Designing a nanobody against a Micromonospora anti-sigma factor

The target is an anti-sigma factor from Micromonospora, or possibly one domain of it. The binding site spans several strands and neighboring loops, with a mix of aromatic, aliphatic and acidic side chains.

Target sequence: MIGTAAVLRDGTPAEPTVLASAPLAAYGSTPPTARGDARVLGSGELHLHVTNLPAVPGYYEVWLINPQNMEMFSVGVLGDGSDVLLPLPPNVDLGQYSVVDVSAEEFDNNTAHSGDSLLRGSLTG

Starting nanobody: QVQLVETGGGLVQAGGSLRLSCAASGNISSIVIMGWFRQAPGKQRELVAAITSRGRTNYADSVKGRFTISRDNTKGSVYLQMNSLKPEDTAVYYCAALSYVYGYGRQMYWGRGTQVTVSS

In silico complex, binder last:
Amino acid sequence: MIGTAAVLRDGTPAEPTVLASAPLAAYGSTPPTARGDARVLGSGELHLHVTNLPAVPGYYEVWLINPQNMEMFSVGVLGDGSDVLLPLPPNVDLGQYSVVDVSAEEFDNNTAHSGDSLLRGSLTG
Amino acid sequence: QVQLVETGGGLVQAGGSLRLSCAASGNISSIVIMGWFRQAPGKQRELVAAITSRGRTNYADSVKGRFTISRDNTKGSVYLQMNSLKPEDTAVYYCAALSYVYGYGRQMYWGRGTQVTVSS
């Protein structure tokens, strides 16, 4: 077991505390090589890492979903990088809003979830 | 809070080329994706091409290989190079931007449009 020795990265902050995490798997008809990882950090941010998302004509959006009643809210958009940090509302109940979802959204004025989920996973921690 | 101004439309013969420009102003740091839509008479407005703030591009199948979207990070401008134009490309072309503001969500902005007419 590796001890708790100090991090040797000059100018780099210590690794953030992870409060919860979710492996994200391809959802619906999404190619099975698409995947991701979501981590809720002690800083109050959601760190999202994704690979192999299929190209879409619009953009990707990230949601938290309450699986008990399917209520959901948008936490942000995902750019073309592999990683993003998304601030979460300070009082979010992750016990209720425990599902992370990445959707393909149209480049239009419709703010509702498209129903076209690409990745999904459940937070544990 | 974001304004978009298109230029570069016009009349061109089939097989020709045009370059559209879109200048964004206002709160441009909130923009996550920009692109071009088009609307022909009697048809629905459709996405033509989109480019993210980091340069990822997406194209409609009907223009792939003929149109190229690009951006000039120094000017905050987005361009659509349209080559091998066909009469079916005739439409009003609109620049569009989607902004996202934490806590408030997404907002779509549109330019006034520029006419592209491709004659036989």
């Amino acid at each position: 077991m590796i001890g708790t020795a100090a991090v040797l990265r000059d100018g780099t902050p210590a690794e953030p505390t992870v409060l919860a995490s979710a492996p994200l798997a391809a959802y619906g008809s999404t190619p099975p090589t698409a995947r991701g990882d979501a981590r809720v950090l002690g800083s109050g941010e959601l760190h999202l890492h994704v690979t192999n998302l299929p190209a879409v004509p619009g953009y990707y959006e990230v949601w938290l979903i309450n699986p008990q009643n399917m209520e959901m809210f948008s936490v942000g958009v995902l750019g073309d990088g592999s990683d993003v940090l998304l601030p979460l509302p300070p009082n979010v109940d992750l016990g209720q809003y425990s599902v992370v979802d990445v959707s393909a959204e149209e480049f239009d004025n419709n703010t509702a979830h498209s129903g076209d989920s690409l990745l999904r996973g459940s937070l544990t921690g | 809070q974001v304004q978009l101004v298109e230029t570069g439309g016009g009349l061109v013969q089939a097989g020709g080329s045009l370059r559209l420009s879109c200048a964004a102003s206002g709160n441009i740091s909130s923009i996550v994706i920009m692109g071009w839509f088009r609307q022909a008479p009697g048809k629905q407005r459709e996405l033509v091409a989109a480019i993210t703030s980091r340069g990822r591009t997406n194209y409609a199948d009907s223009v792939k290989g003929r149109f190229t979207i690009s951006r000039d990070n120094t000017k905050g401008s987005v361009y659509l190079q349209m080559n091998s134009l066909k009469p079916e490309d005739t439409a009003v072309y609109y620049c569009a931007a989607l902004s996202y503001v934490y806590g408030y969500g997404r907002q779509m902005y549109w330019g006034r449009g520029t006419q592209v007419t491709v004659s036989s």

Residues are numbered sequentially along each chain, not by an antibody scheme. All structures and effects here are model predictions, untested by experiment. Each candidate adds mutations to the parent, the best design so far, and is compared with it.

What happens when the binder's alanine 50 is changed to leucine and asparagine 58 to aspartate, both in CDR2? The candidate ranks far worse. In the parent, Ala50 lies against the target's Phe107 and Asn58 against its Pro57. The candidate cannot be placed reliably on the target, so crowding by leucine is only one possible cause.

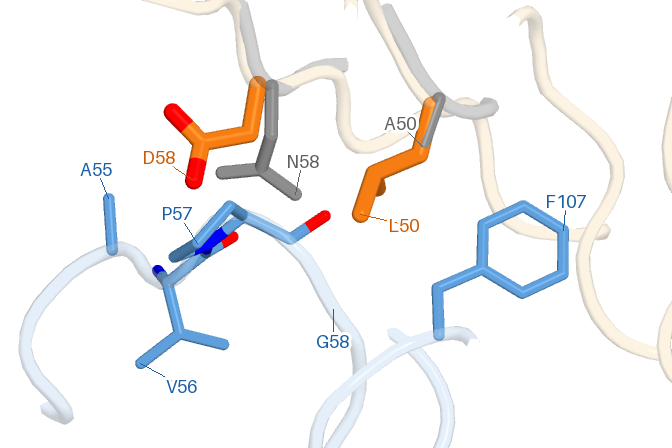
Alanine 50 to leucine and asparagine 58 to aspartate on the parent's pose near target Pro57 and Phe107, with old side chains gray, new ones orange and target residues blue. Throughout, dashed lines are the polar contacts of just the one model drawn; the text follows the consensus of the predictions, so the two can differ.

How does the binder fare with threonine 52 to valine in CDR2 and leucine 98 to phenylalanine in CDR3? It is predicted to bind much more weakly, with no dependable binding mode. Valine lacks the hydroxyl that Thr52 offers target Asp80, and phenylalanine may fit poorly where Leu98 meets target Tyr59 and Phe107.

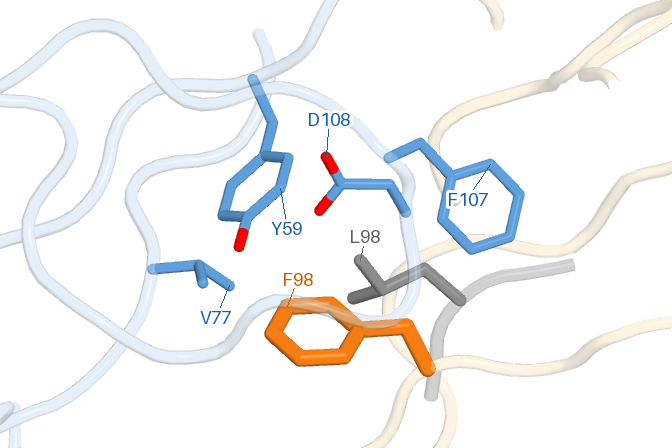
Leucine 98 to phenylalanine, with target Tyr59, Val77 and Phe107.

What about tyrosine 102 to serine with methionine 108 to lysine, both in CDR3? The pair is computed to be highly unfavorable. Tyr102 rests on target Pro87 and hydrogen-bonds to the Leu88 backbone, while Met108 covers target Phe107, Asp108 and Asn109. The new arrangement is uncertain, but both mutations reduce nonpolar surface.

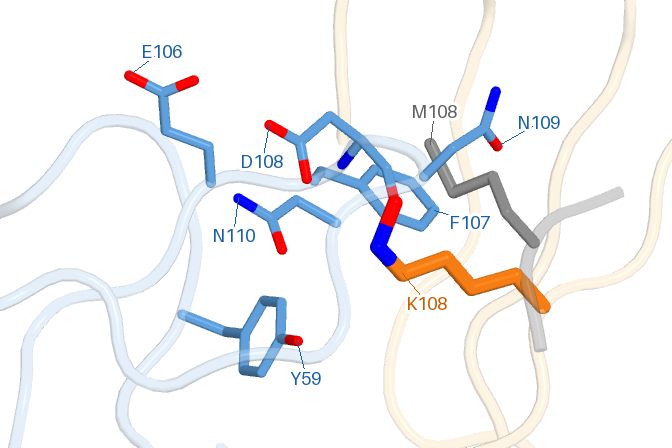
Methionine 108 to lysine, with target Phe107, Asp108 and Asn109.

What follows from arginine 54 to lysine in CDR2 and tyrosine 102 to glutamine? These are predicted to be harmless, though no improvement. Lys54 sits against target Asp80 as arginine does. Gln102 keeps the Pro87 contact and trades the Leu88 hydrogen bond for bonds to the backbone of target Val75 and Pro87, suggesting that a ring is optional here.

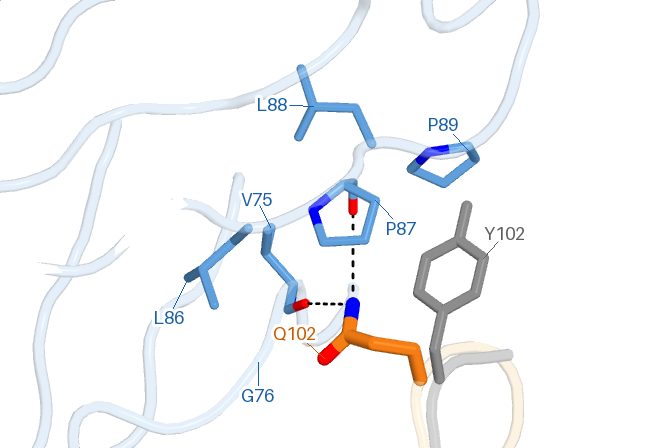
Tyrosine 102 to glutamine, with target Val75, Pro87 and Leu88.

How do methionine 34 to glutamine in CDR1 and asparagine 58 to glycine compare? They are expected to reduce affinity sharply, and no clear pose emerges. Glycine removes the side chain that meets target Pro57. Met34 only grazes target Phe107, but this position usually faces a nanobody's core, where a polar residue could disturb the fold.

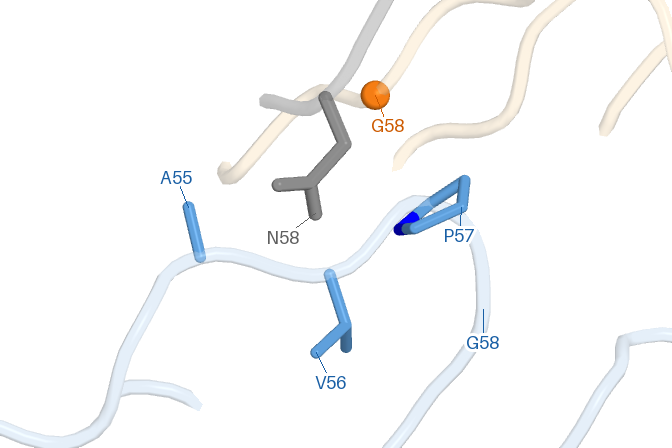
Asparagine 58 to glycine, with target Val56, Pro57 and Gly58.

What is the effect of tyrosine 100 to leucine and methionine 108 to tryptophan in CDR3? The candidate ranks about level with the parent. Tyr100 hydrogen-bonds to target Ser74 and the Gly76 backbone, whereas leucine simply leans on Ser74 and Val75. Trp108 leaves target Phe107 but bonds to the backbone of Asp108 and Asn109. The binder shifts, with its Thr52 moving from target Asp80 to Tyr59 and Phe107, so gains may offset losses.

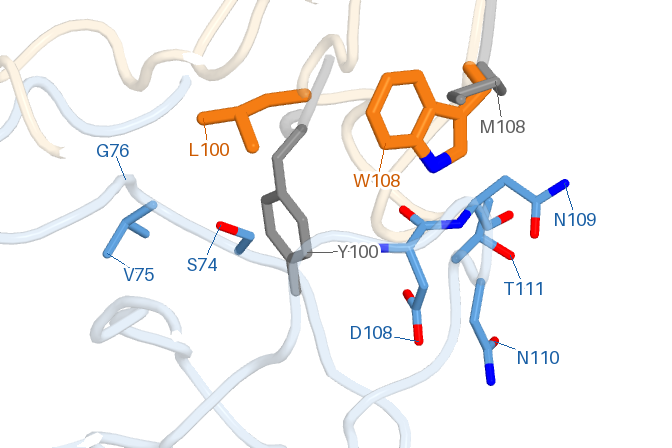
Tyrosine 100 to leucine and methionine 108 to tryptophan, with the old binder laid onto the new pose near target Ser74, Val75, Asp108 and Asn109.

Where do threonine 52 to glutamate and tyrosine 102 to valine leave the design? It ranks far worse, with its placement unresolved. Glutamate would put a negative charge near target Asp80, and valine's side chain cannot hydrogen-bond to the target backbone as tyrosine and glutamine can. Either could matter.

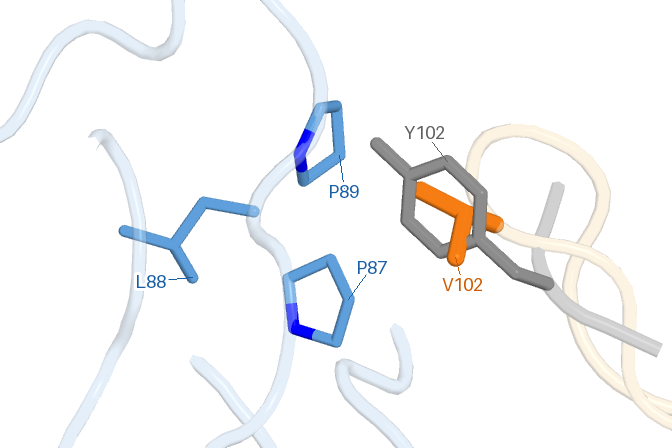
Tyrosine 102 to valine, with target Pro87, Leu88 and Pro89.

And glycine 35 to serine in CDR1 with tyrosine 102 to glutamate? This combination is predicted to be very harmful, yielding no trustworthy complex. Gly35 just brushes target Phe107 and may have little room to grow. Charged glutamate, unlike glutamine, cannot donate hydrogen bonds to backbone carbonyls near target Pro87.

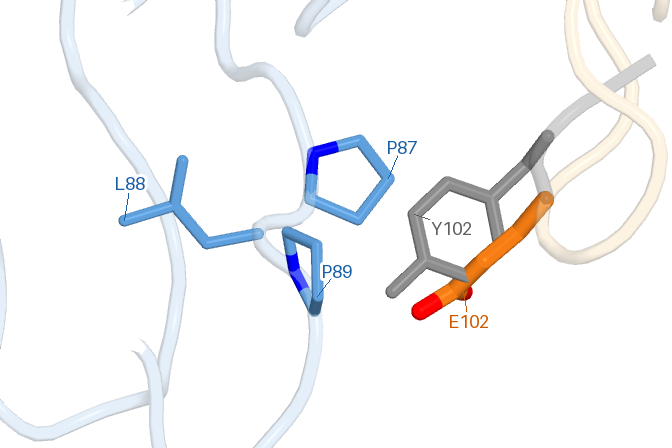
Tyrosine 102 to glutamate, with target Pro87, Leu88 and Pro89.

What comes of arginine 54 to glycine with tyrosine 104 to serine in CDR3? The candidate ranks better and becomes the parent. Gly54 keeps only a trace of arginine's contact with target Asp80, and neither residue at binder position 104 touches the target consistently. These contacts do not explain the gain, and neither mutation can be credited alone.

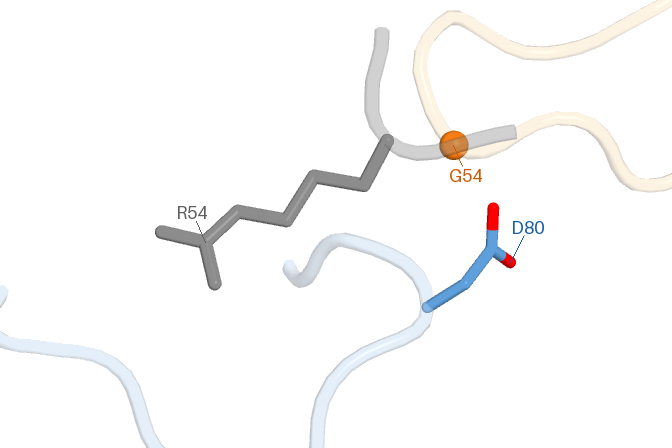
Arginine 54 to glycine, with target Asp80.

How does this parent respond to alanine 50 to threonine and arginine 56 to methionine in CDR2? Predicted binding becomes much weaker, and the pose is uncertain. Arg56 forms a salt bridge with target Asp80 and hydrogen-bonds to the backbone of Val56 and Gly58, roles that methionine's side chain cannot fill. Threonine also adds bulk beside target Phe107.

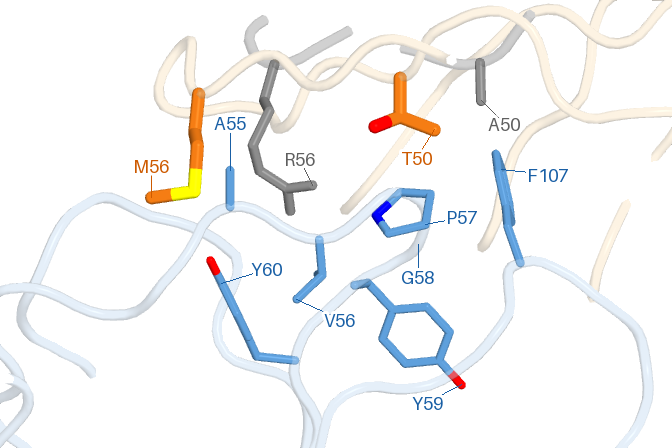
Arginine 56 to methionine and alanine 50 to threonine, with target Val56, Gly58 and Phe107.

What about alanine 50 to tyrosine with methionine 108 to arginine? The result is computed to be strongly unfavorable, with no convincing placement. Both original residues touch target Phe107. Every larger residue tried at binder position 50, and both positive ones at 108, accompany a steep fall. This suggests a snug, nonpolar space, although each comes with another mutation.

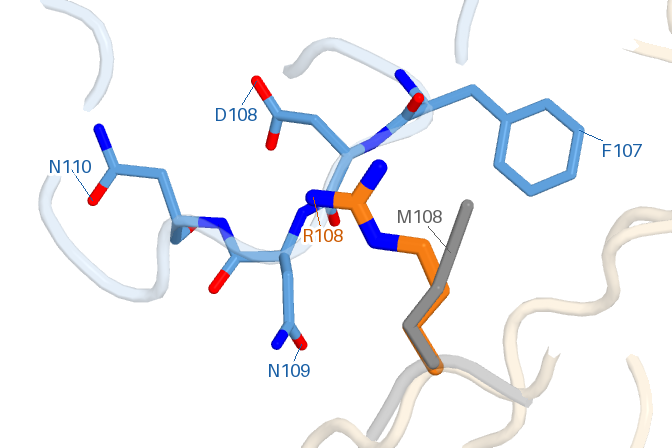
Methionine 108 to arginine on the parent's pose, with target Phe107, Asp108 and Asn109.

How do isoleucine 33 to tryptophan in CDR1 and methionine 108 to tryptophan fare together? They rank far worse and give no reliable pose. Ile33 fits against target Gly58 and Phe107, opposite a loop that Met108 also touches. Since Trp108 is tolerated in an earlier candidate, suspicion falls on Trp33 or on the combined bulk.

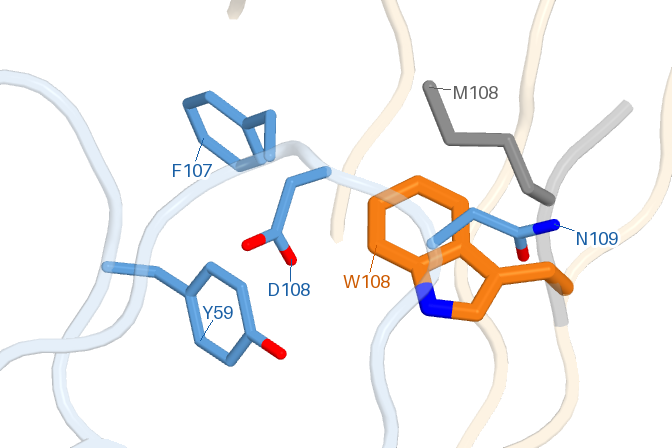
Methionine 108 to tryptophan, with target Tyr59, Phe107, Asp108 and Asn109.

What happens with tyrosine 100 to proline and glutamine 107 to glutamate in CDR3? The pair is expected to enhance affinity and is carried forward. Pro100 gives up tyrosine's hydrogen bonds and rests on target Ser74. Glu107 lightly touches target Thr111, where glutamine has no lasting contact. The binder shifts, bringing its Ile33, Thr52 and Arg56 onto target Tyr59 while Thr52 releases Asp80. Proline may stiffen the loop helpfully, but its contribution is not isolated.

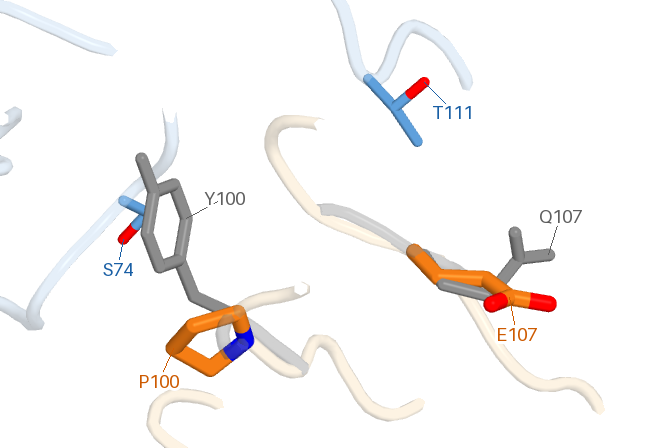
Tyrosine 100 to proline and glutamine 107 to glutamate, with the old binder laid onto the new pose near target Ser74 and Thr111.

What do alanine 96 to glycine and arginine 106 to tyrosine do in CDR3? The candidate is predicted to bind far more weakly. Gly96 loses alanine's contact with target Phe107. Arg106 forms salt bridges with target Glu61 and Glu105 and hydrogen-bonds to Tyr59 and the backbone of Thr111 and Ala112. Neutral Tyr106 instead lies on target Gly76 and Val77, and in the shifted pose the binder's Arg56 loses its bonds to the target backbone. Dismantling this network plausibly costs much.

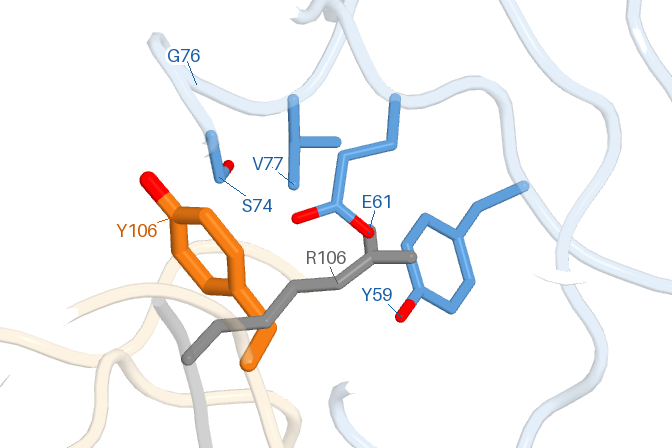
Arginine 106 to tyrosine, with the old binder laid onto the new pose near target Tyr59, Glu61, Gly76 and Val77.

How does serine 53 to tyrosine in CDR2 fare with proline 100 to leucine? The candidate ranks far worse, and its pose is unsettled. Ser53 only skims target Val77, so tyrosine may crowd that spot. Leucine replaces proline's ring beside target Ser74, but is tolerated in an earlier background and cannot simply be blamed.

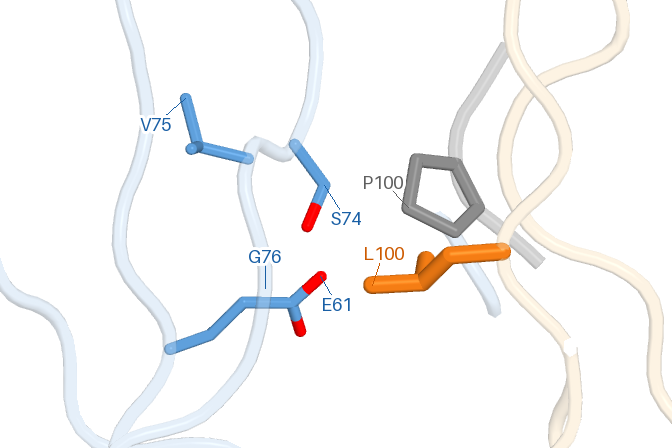
Proline 100 to leucine, with target Ser74, Val75 and Gly76.

The best design carries arginine 54 to glycine, tyrosine 100 to proline, tyrosine 104 to serine and glutamine 107 to glutamate. It ranks far better than the start, with a moderately confident predicted interface.

Final nanobody: QVQLVETGGGLVQAGGSLRLSCAASGNISSIVIMGWFRQAPGKQRELVAAITSGGRTNYADSVKGRFTISRDNTKGSVYLQMNSLKPEDTAVYYCAALSPVYGSGREMYWGRGTQVTVSS

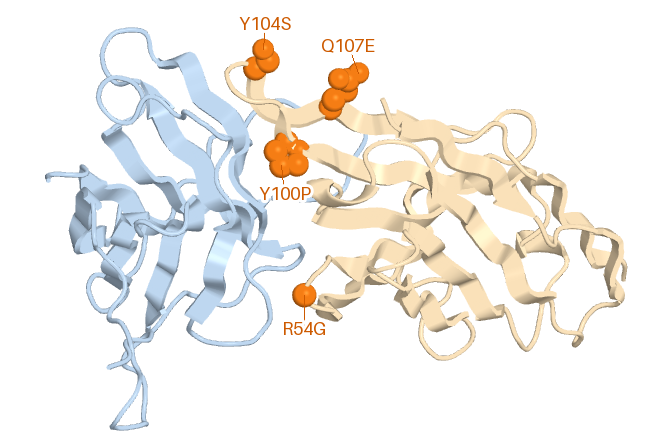
The final complex, with the target pale blue, the binder pale orange and the mutated side chains as orange spheres.

The predictions favor a nonpolar cradle for target Phe107, built from the binder's Ile33, Phe37, Ala50, Ala96 and Met108. They also favor two binder arginines, Arg106 for target Glu61 and Glu105, and Arg56 for Asp80 and the nearby backbone. Target Tyr59 lies against the binder's Ile33, Thr52 and Arg56.

At binder position 102, tyrosine or glutamine can donate a hydrogen bond to the target backbone. In the final pose, tyrosine bonds to target Asp93 and nestles among Phe73, Pro89, Val92 and Tyr97. The top-ranked design has compact residues at binder positions 54, 100 and 104.

With the caution that mutations are only seen in pairs, the predictions argue against extra bulk at binder positions 33, 50 and 53, negative charge at 52 or 102, positive charge at 108, and replacing Asn58 or either anchoring arginine.